# Fitting a nanobody to ribosomal protein L7Ae

The target is ribosomal protein L7Ae from Eubacteriaceae, a member of an RNA-binding family. The site spans helices, strands and a C-terminal loop, mixing hydrophobic and positively charged side chains.

Target sequence: MDNEKFYSFLGLCQRAGQVVSGEVAVNLQIQKRKIHLIILAKDASDNTKKKYTYQSQKNKIPILIFGNKELLGRAIGKEYRALIGIKDKNMAINLINIQRINNIGGETRV

Starting nanobody: QVQLQESGGGLVQAGGSLRLSCAVSGITVSGAFMYWYRQAPGKQRELVAIIFMDGDTAYADSAKGRFTISRDNTKNTVYLQMDNLKPEDTAVYYCNAQKGISLYWGQGTQVTVSS

Predicted complex (target, then binder):
């Protein structure tokens, strides 16, 4: 049940043509300045997390560590996906908002 | 260590304006994604505005046209200008920074809009 709204909205983003997934496609769209949000599965490898944390800072694109490869893939009608890019800025904002609401009990305050 | 300190909240009549400030230390505001959130009594926390590292901005629907996020890199401070305030804008407003995958929160500042 956790995060059902996130996955549902991610599916809407995919149907609107605003999702890219996989390293090659995401990297290409990052270079074209077409990505407004990076989403990484929590079960992505440490190397993948380090790479895309660096890409987030370097390219100035927000990143969410969220969900898992299975559920992210299913949400966009694909197999396992560790890495997703969101092309539409308003959809990226809504995903960020949903993620922060869904993680109220799990988000660390500092 | 990273610290975020909000200020500028208070009591204001409907139709009025307030400017919130978030003074940041330990990281630069230009090297982070900066956000304003709010939480009204009995409600979930919600996003209000983002200023991206490149200076581009985005707003929740509830804030568009009335609120403006900005930053002053020299003062390492982020602002939220709130105009045409309504009673439903009453909330604690929180500054939030994202550097890499790390999140930092301020303590919040109370905004109360009376009719």
């Amino acid at each position: 049940m956790d995060n059902e709204k996130f996955y549902s909205f991610l599916g809407l983003c995919q149907r609107a043509g605003q999702v890219v997934s996989g390293e090659v496609a995401v990297n290409l769209q990052i270079q074209k300045r077409k990505i407004h949000l990076i989403i990484l599965a929590k079960d992505a490898s440490d190397n993948t997390k380090k790479k895309y944390t660096y890409q987030s800072q370097k390219n100035k694109i927000p990143i969410l560590i969220f969900g898992n490869k299975e559920l992210l893939g299913r949400a966009i009608g694909k197999e396992y996906r560790a890495l997703i890019g969101i092309k539409d800025k308003n959809m990226a904002i809504n995903l960020i908002n949903i993620q922060r609401i869904n993680n109220i009990g799990g988000e660390t305050r500092v | 260590q990273v610290q975020l300190q909000e200020s500028g909240g208070g009591l204001v009549q409907a139709g009025g304006s307030l400017r919130l400030s978030c003074a940041v230390s330990g990281i630069t505001v230009s090297g982070a994604f900066m956000y304003w959130y709010r939480q009204a009594p009995g409600k979930q926390r919600e996003l209000v505005a983002i200023i991206f590292m490149d200076g581009d901005t985005a707003y929740a629907d509830s804030a568009k046209g009335r609120f403006t996020i900005s930053r002053d890199n020299t003062k390492n401070t982020v602002y939220l200008q709130m105009d045409n305030l309504k009673p439903e804008d009453t909330a604690v407003y929180y500054c939030n920074a994202q550097k890499g995958i790390s999140l930092y929160w301020g303590q919040g500042t109370q905004v109360t809009v009376s009719s």

Numbering is sequential along each chain, without an antibody scheme. Structures and binding outcomes alike are computed, not measured. Each round mutates the nanobody and compares it with the reference, the best design so far.

## Round 1: Ser102→Thr

Ser102, in CDR3, has no steady target contact. Is this mutation beneficial, detrimental or neutral?

Prediction: Beneficial, so it enters the reference. Threonine makes no steady contact either, leaving the gain unexplained.

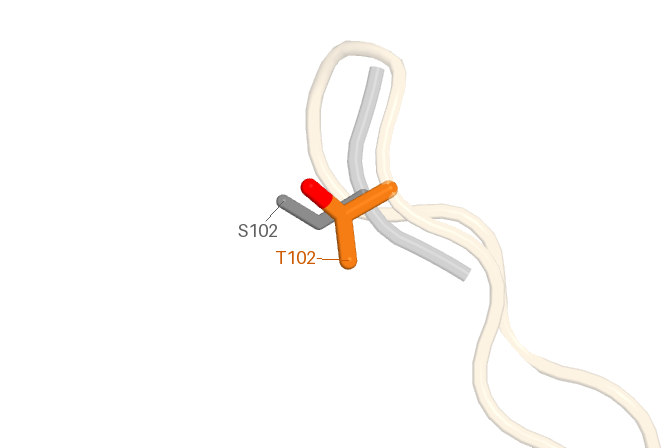
Ser102→Thr, with no target residue close enough to draw; close-ups show old side chains gray, new ones orange and target residues blue. Throughout, dashed lines are the polar contacts of just the one model drawn; the description keeps to bonds found in a majority of the models.

## Round 2: Phe52→Tyr + Met53→Ile

In CDR2, Phe52 rests on target Pro62 and Lys89, and Met53 on target Gln57 and Lys60. Does the variant retain, exceed or fall short of the reference's binding?

Prediction: It exceeds it, and both mutations stay. Tyrosine keeps the ring contacts, while isoleucine touches only Lys60. Its branched side chain may steady the loop, but neither mutation can be credited alone.

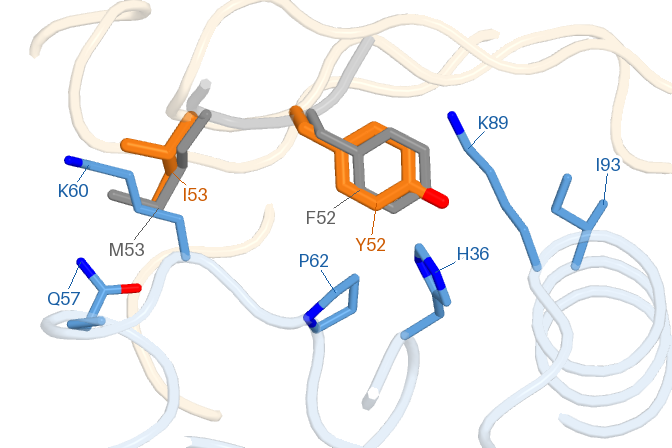
Phe52→Tyr + Met53→Ile beside target His36, Gln57, Lys60, Pro62 and Lys89.

## Round 3: Phe33→Tyr + Tyr104→His

CDR1's Phe33 lies against target Lys60, Ile61 and Pro62; CDR3's Tyr104 grazes target Thr108. Improvement or regression?

Prediction: A large regression, with no reliable bound arrangement. An added hydroxyl may suit that largely nonpolar patch poorly, though the histidine could also be responsible.

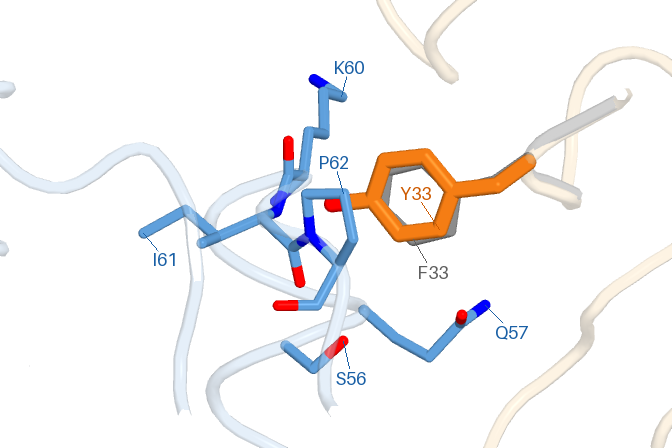
Phe33→Tyr laid onto the earlier pose, near target Lys60, Ile61 and Pro62.

## Round 4: Ile50→Leu + Asn96→Gln + Ile101→Leu

CDR2's Ile50 brushes target Ile93 and Ile96. In CDR3, Asn96 hydrogen-bonds to target Arg100, and Ile101 nestles among target Thr53, Ile63, Ile65 and Val110. Which label fits: beneficial, detrimental or neutral?

Prediction: Beneficial; all three are carried forward. These contacts persist, and Leu101 adds a backbone-to-backbone hydrogen bond with target Val110. Binder Tyr35 and Leu47 gain packing on target Ile96, Leu47 also on Ile93. Together the mutations seem to seat the nanobody more snugly.

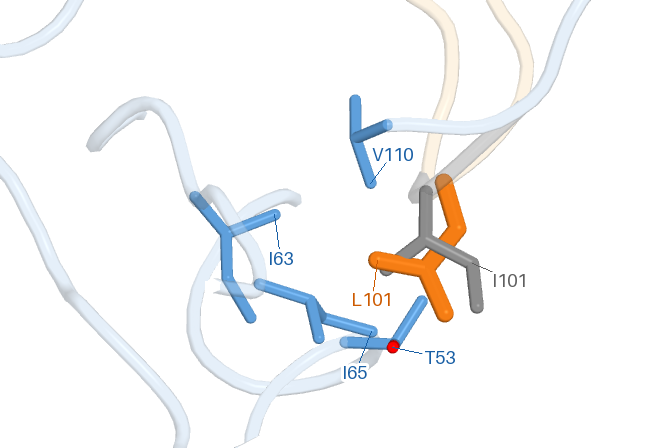
Ile101→Leu among target Thr53, Ile63, Ile65 and Val110.

## Round 5: Tyr52→Phe + Gly100→Leu + Thr102→Ser

Tyr52 now also touches target His36 and hydrogen-bonds to its backbone. CDR3's Gly100 makes a backbone hydrogen bond to target Gln57, and Thr102 now meets target Glu107. Is binding retained, exceeded or reduced?

Prediction: Greatly reduced. Phenylalanine, lacking the hydroxyl, loses His36, and serine only skims target Thr108 and Arg109. Leu100 keeps the Gln57 bond and packs against target Thr53 and Gln57, so the lost contacts may outweigh those added.

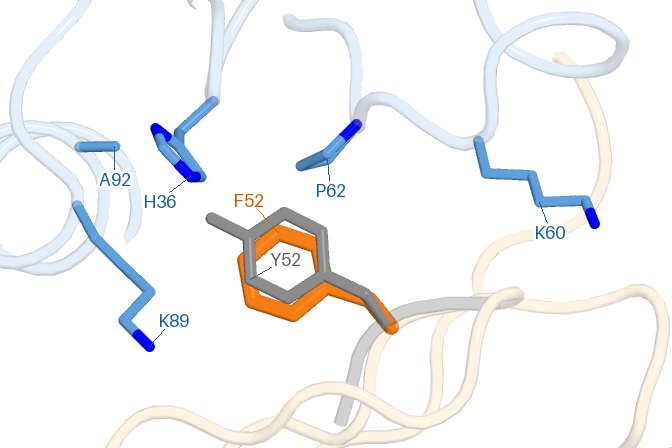
Tyr52→Phe near target His36, Pro62 and Lys89.

## Round 6: Phe33→Ser + Gln96→Ile

Phe33 covers target Lys60 to Pro62, and Gln96 hydrogen-bonds to target Arg100. Is this an improvement or a regression?

Prediction: A large regression, and the model cannot place the binder confidently. Serine offers little packing surface and isoleucine's side chain cannot hydrogen-bond, so two anchors probably go at once.

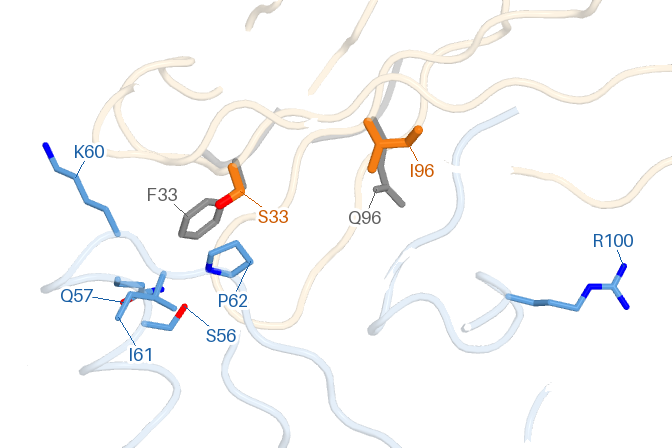
Phe33→Ser + Gln96→Ile near target Lys60, Ile61, Pro62 and Arg100.

## Round 7: Ile53→Leu

Ile53 leans on target Lys60. Is its isomer beneficial, detrimental or neutral?

Prediction: Detrimental. Leucine still touches Lys60, but binder Leu101 loses target Thr53 and its backbone bond to Val110, while binder Leu103 loses its packing on target Thr108. Moving the branch point may shift the whole nanobody.

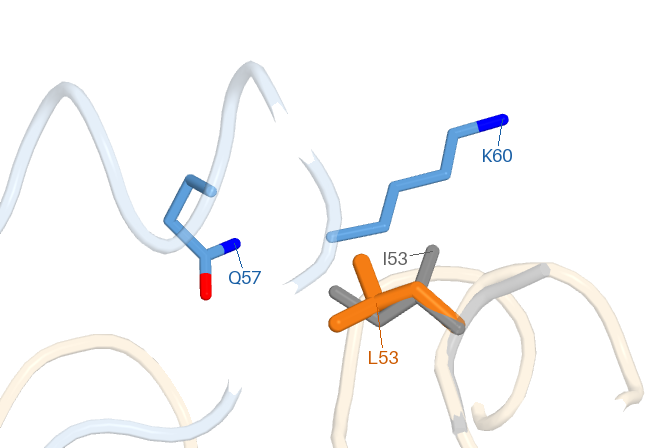
Ile53→Leu beside target Gln57 and Lys60.

## Round 8: Tyr35→Trp + Tyr52→Asp + Tyr104→Arg

CDR1's Tyr35 touches target Ile96 and hydrogen-bonds to Arg100. Tyr52 contacts target His36, Pro62 and Lys89, and Tyr104 now meets target Glu107. Does the variant match, exceed or fall short of the reference?

Prediction: It falls far short, with no trustworthy pose. Although the new charges look complementary to Lys89 and Glu107, they probably cannot replace ring packing, and tryptophan may be too bulky.

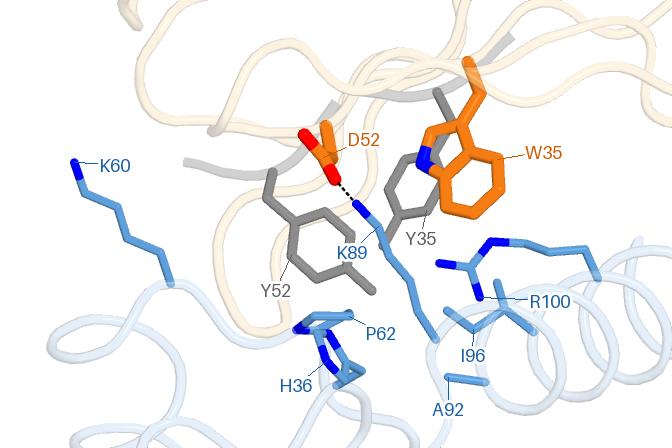
Tyr52→Asp + Tyr35→Trp near target His36, Pro62, Lys89, Ile96 and Arg100.

## Round 9: Leu101→Phe

Leu101 sits among target Thr53, Ile63, Ile65 and Val110, bonding to the Val110 backbone. Does binding improve or regress?

Prediction: It regresses. The ring keeps both isoleucines and reaches target Leu40, but loses Thr53 and Val110, backbone bond included. The pocket appears to suit a smaller, aliphatic side chain.

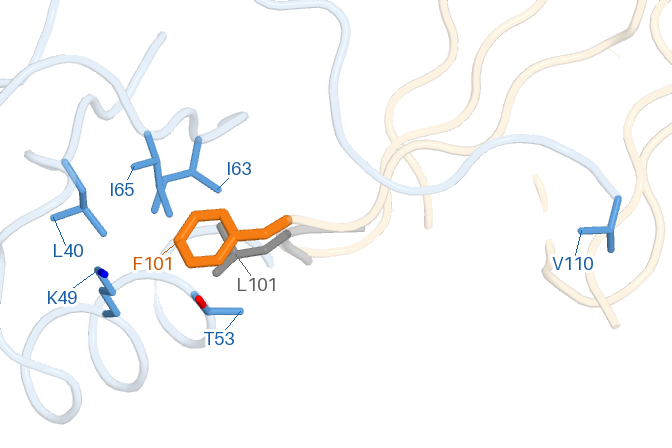
Leu101→Phe among target Leu40, Thr53, Ile63, Ile65 and Val110.

## Round 10: Gln98→Arg + Gly100→Arg

CDR3's Gln98 hydrogen-bonds to target Arg100 and the Ile63 backbone, and touches Val110. Gly100's backbone bonds to target Gln57. Beneficial, detrimental or neutral?

Prediction: Strongly detrimental; no dependable complex emerges. Two long, positive side chains may crowd the interface and repel target Arg100.

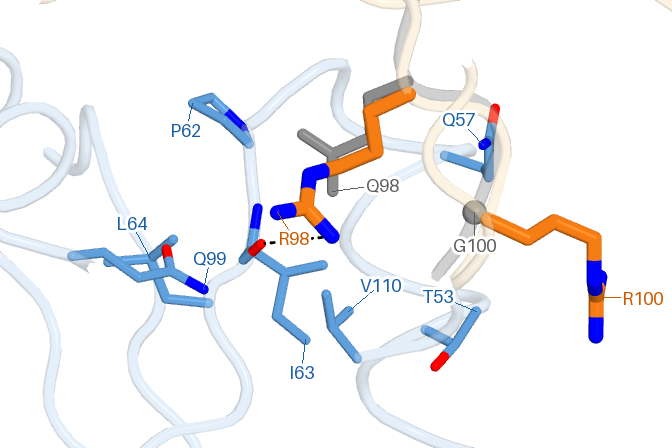
Gln98→Arg + Gly100→Arg near target Thr53, Gln57, Ile63 and Val110.

## Round 11: Phe33→His + Gln96→Asp + Thr102→Tyr

Phe33 lies on target Lys60 to Pro62, Gln96 bonds to target Arg100, and Thr102 touches target Glu107. Will binding hold, rise or fall?

Prediction: It falls sharply, and the pose becomes uncertain. Histidine may be too polar and aspartate too short, but the three effects cannot be separated.

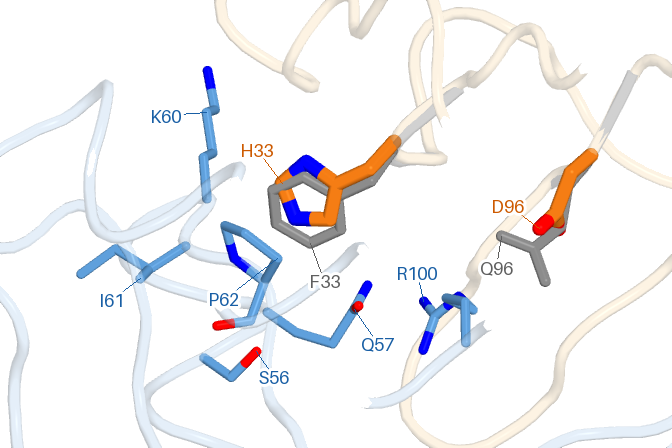
Phe33→His + Gln96→Asp near target Lys60, Ile61, Pro62 and Arg100.

## Round 12: Gln96→Glu + Leu103→Asn

Gln96 bonds to target Arg100. CDR3's Leu103 packs against target Arg100, Thr108, Arg109 and Val110, pairing backbones with Thr108. Is the variant an improvement or a regression?

Prediction: A large regression, although Glu96 forms a salt bridge with Arg100. The new asparagine only grazes that arginine, and binder Leu101 loses Val110. Releasing the target's tail likely costs more than the charge pair returns.

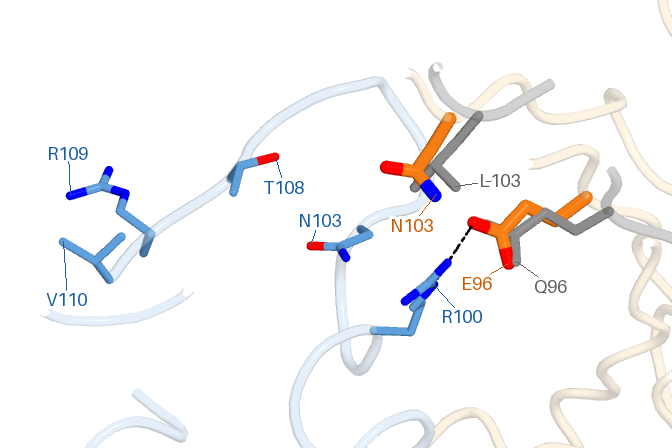
Leu103→Asn + Gln96→Glu near target Arg100, Thr108, Arg109 and Val110.

## Round 13: Tyr35→Val + Ile53→Leu + Tyr104→Lys

Tyr35 engages target Ile96 and Arg100, Ile53 target Lys60, and Tyr104 target Glu107. Is the combination beneficial, detrimental or neutral?

Prediction: Strongly detrimental. Leucine keeps Lys60, but valine and lysine find no steady partner, and hydrogen bonds to target His36, Lys89 and Asn90 disappear. Losing both rings probably compounds the cost of Leu53.

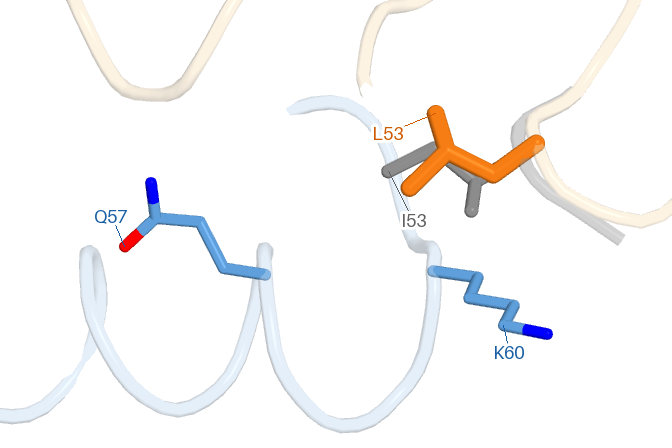
Ile53→Leu near target Gln57 and Lys60.

## Round 14: Gln96→Asn + Leu103→Tyr

Both original residues contact target Arg100, and Leu103 also holds target Thr108 to Val110. Does the variant retain, exceed or fall short of the reference's binding?

Prediction: It falls far short. Tyr103 hydrogen-bonds to target Arg100 and the Ile63 backbone but leaves the tail. Asn96 scarcely reaches Arg100, and binder Gln98 and Tyr52 each lose a hydrogen bond. The new bonds seemingly cannot compensate.

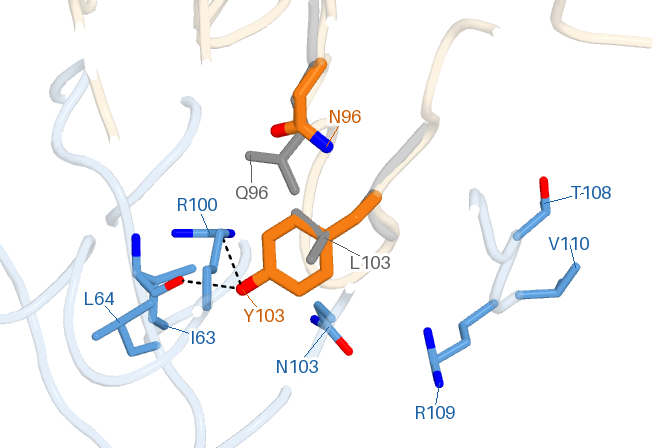
Leu103→Tyr + Gln96→Asn near target Ile63, Arg100, Thr108 and Val110.

## Round 15: Ile53→Leu + Thr102→Ser + Leu103→Gln

Ile53 touches target Lys60, while Thr102 and Leu103 line target Glu107 to Val110. Improvement or regression?

Prediction: A large regression. Leu53 adds target Gln57 and binder Leu50 settles onto target Ile93. However, serine loses contact, glutamine only brushes target Arg100 and Val110, and binder Leu101 releases Val110. A loosened tail is again a plausible cause.

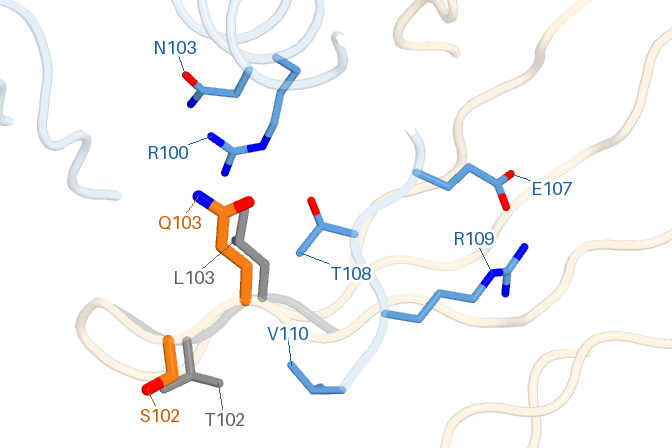
Leu103→Gln + Thr102→Ser near target Arg100 and Glu107 to Val110.

## Round 16: Phe33→Met + Thr57→Ile + Ala58→Ile

Phe33 covers target Lys60 to Pro62. In CDR2, Thr57's backbone bonds to target Lys89, and Ala58 fits against target Lys89 and Ile93. Beneficial, detrimental or neutral?

Prediction: Strongly detrimental, with no convincing placement. Methionine lacks the flat ring, and isoleucine may overfill alanine's space.

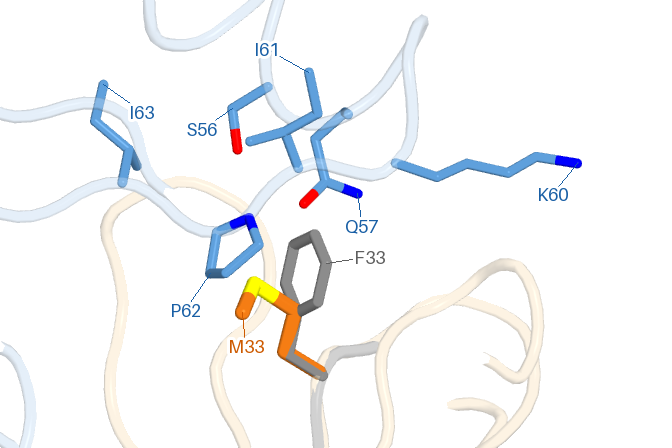
Phe33→Met laid onto the earlier pose, near target Lys60, Ile61 and Pro62.

## What the target wants

The best design is the reference from round 4, predicted to bind far better than the start. It carries Ile50→Leu + Phe52→Tyr + Met53→Ile + Asn96→Gln + Ile101→Leu + Ser102→Thr.

Final nanobody: QVQLQESGGGLVQAGGSLRLSCAVSGITVSGAFMYWYRQAPGKQRELVALIYIDGDTAYADSAKGRFTISRDNTKNTVYLQMDNLKPEDTAVYYCQAQKGLTLYWGQGTQVTVSS

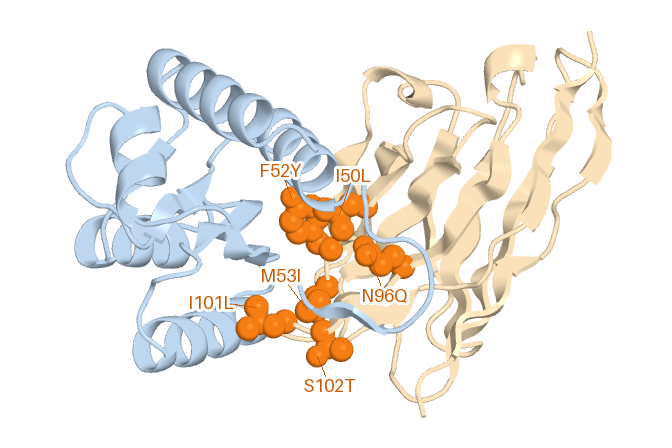
The final complex, target pale blue and binder pale orange, with side chains that differ from the start as orange spheres.

The predictions favor a CDR3 that pairs backbones with the target's tail, using leucine at 101 for the Ile63 and Ile65 pocket, threonine at 102 and leucine at 103. Around target Arg100, they favor neutral hydrogen-bonding partners: binder Tyr35, Gln96 and Gln98.

Along target Lys60 to Pro62, they favor binder Phe33, Ile53 and Tyr52, which also bonds to the target's His36 backbone. Binder Leu47 covers target Ile93 and Ile96, while binder Asp56 forms a salt bridge with target Lys89.

They argue against leucine at binder position 53 and phenylalanine at 101, each tested alone. Replacing Phe33, Tyr35, Gly100, Leu103 or Tyr104 also looks unfavorable, though each was only changed alongside other mutations. Above all, they disfavor trading close packing and backbone hydrogen bonds for extra bulk or charge.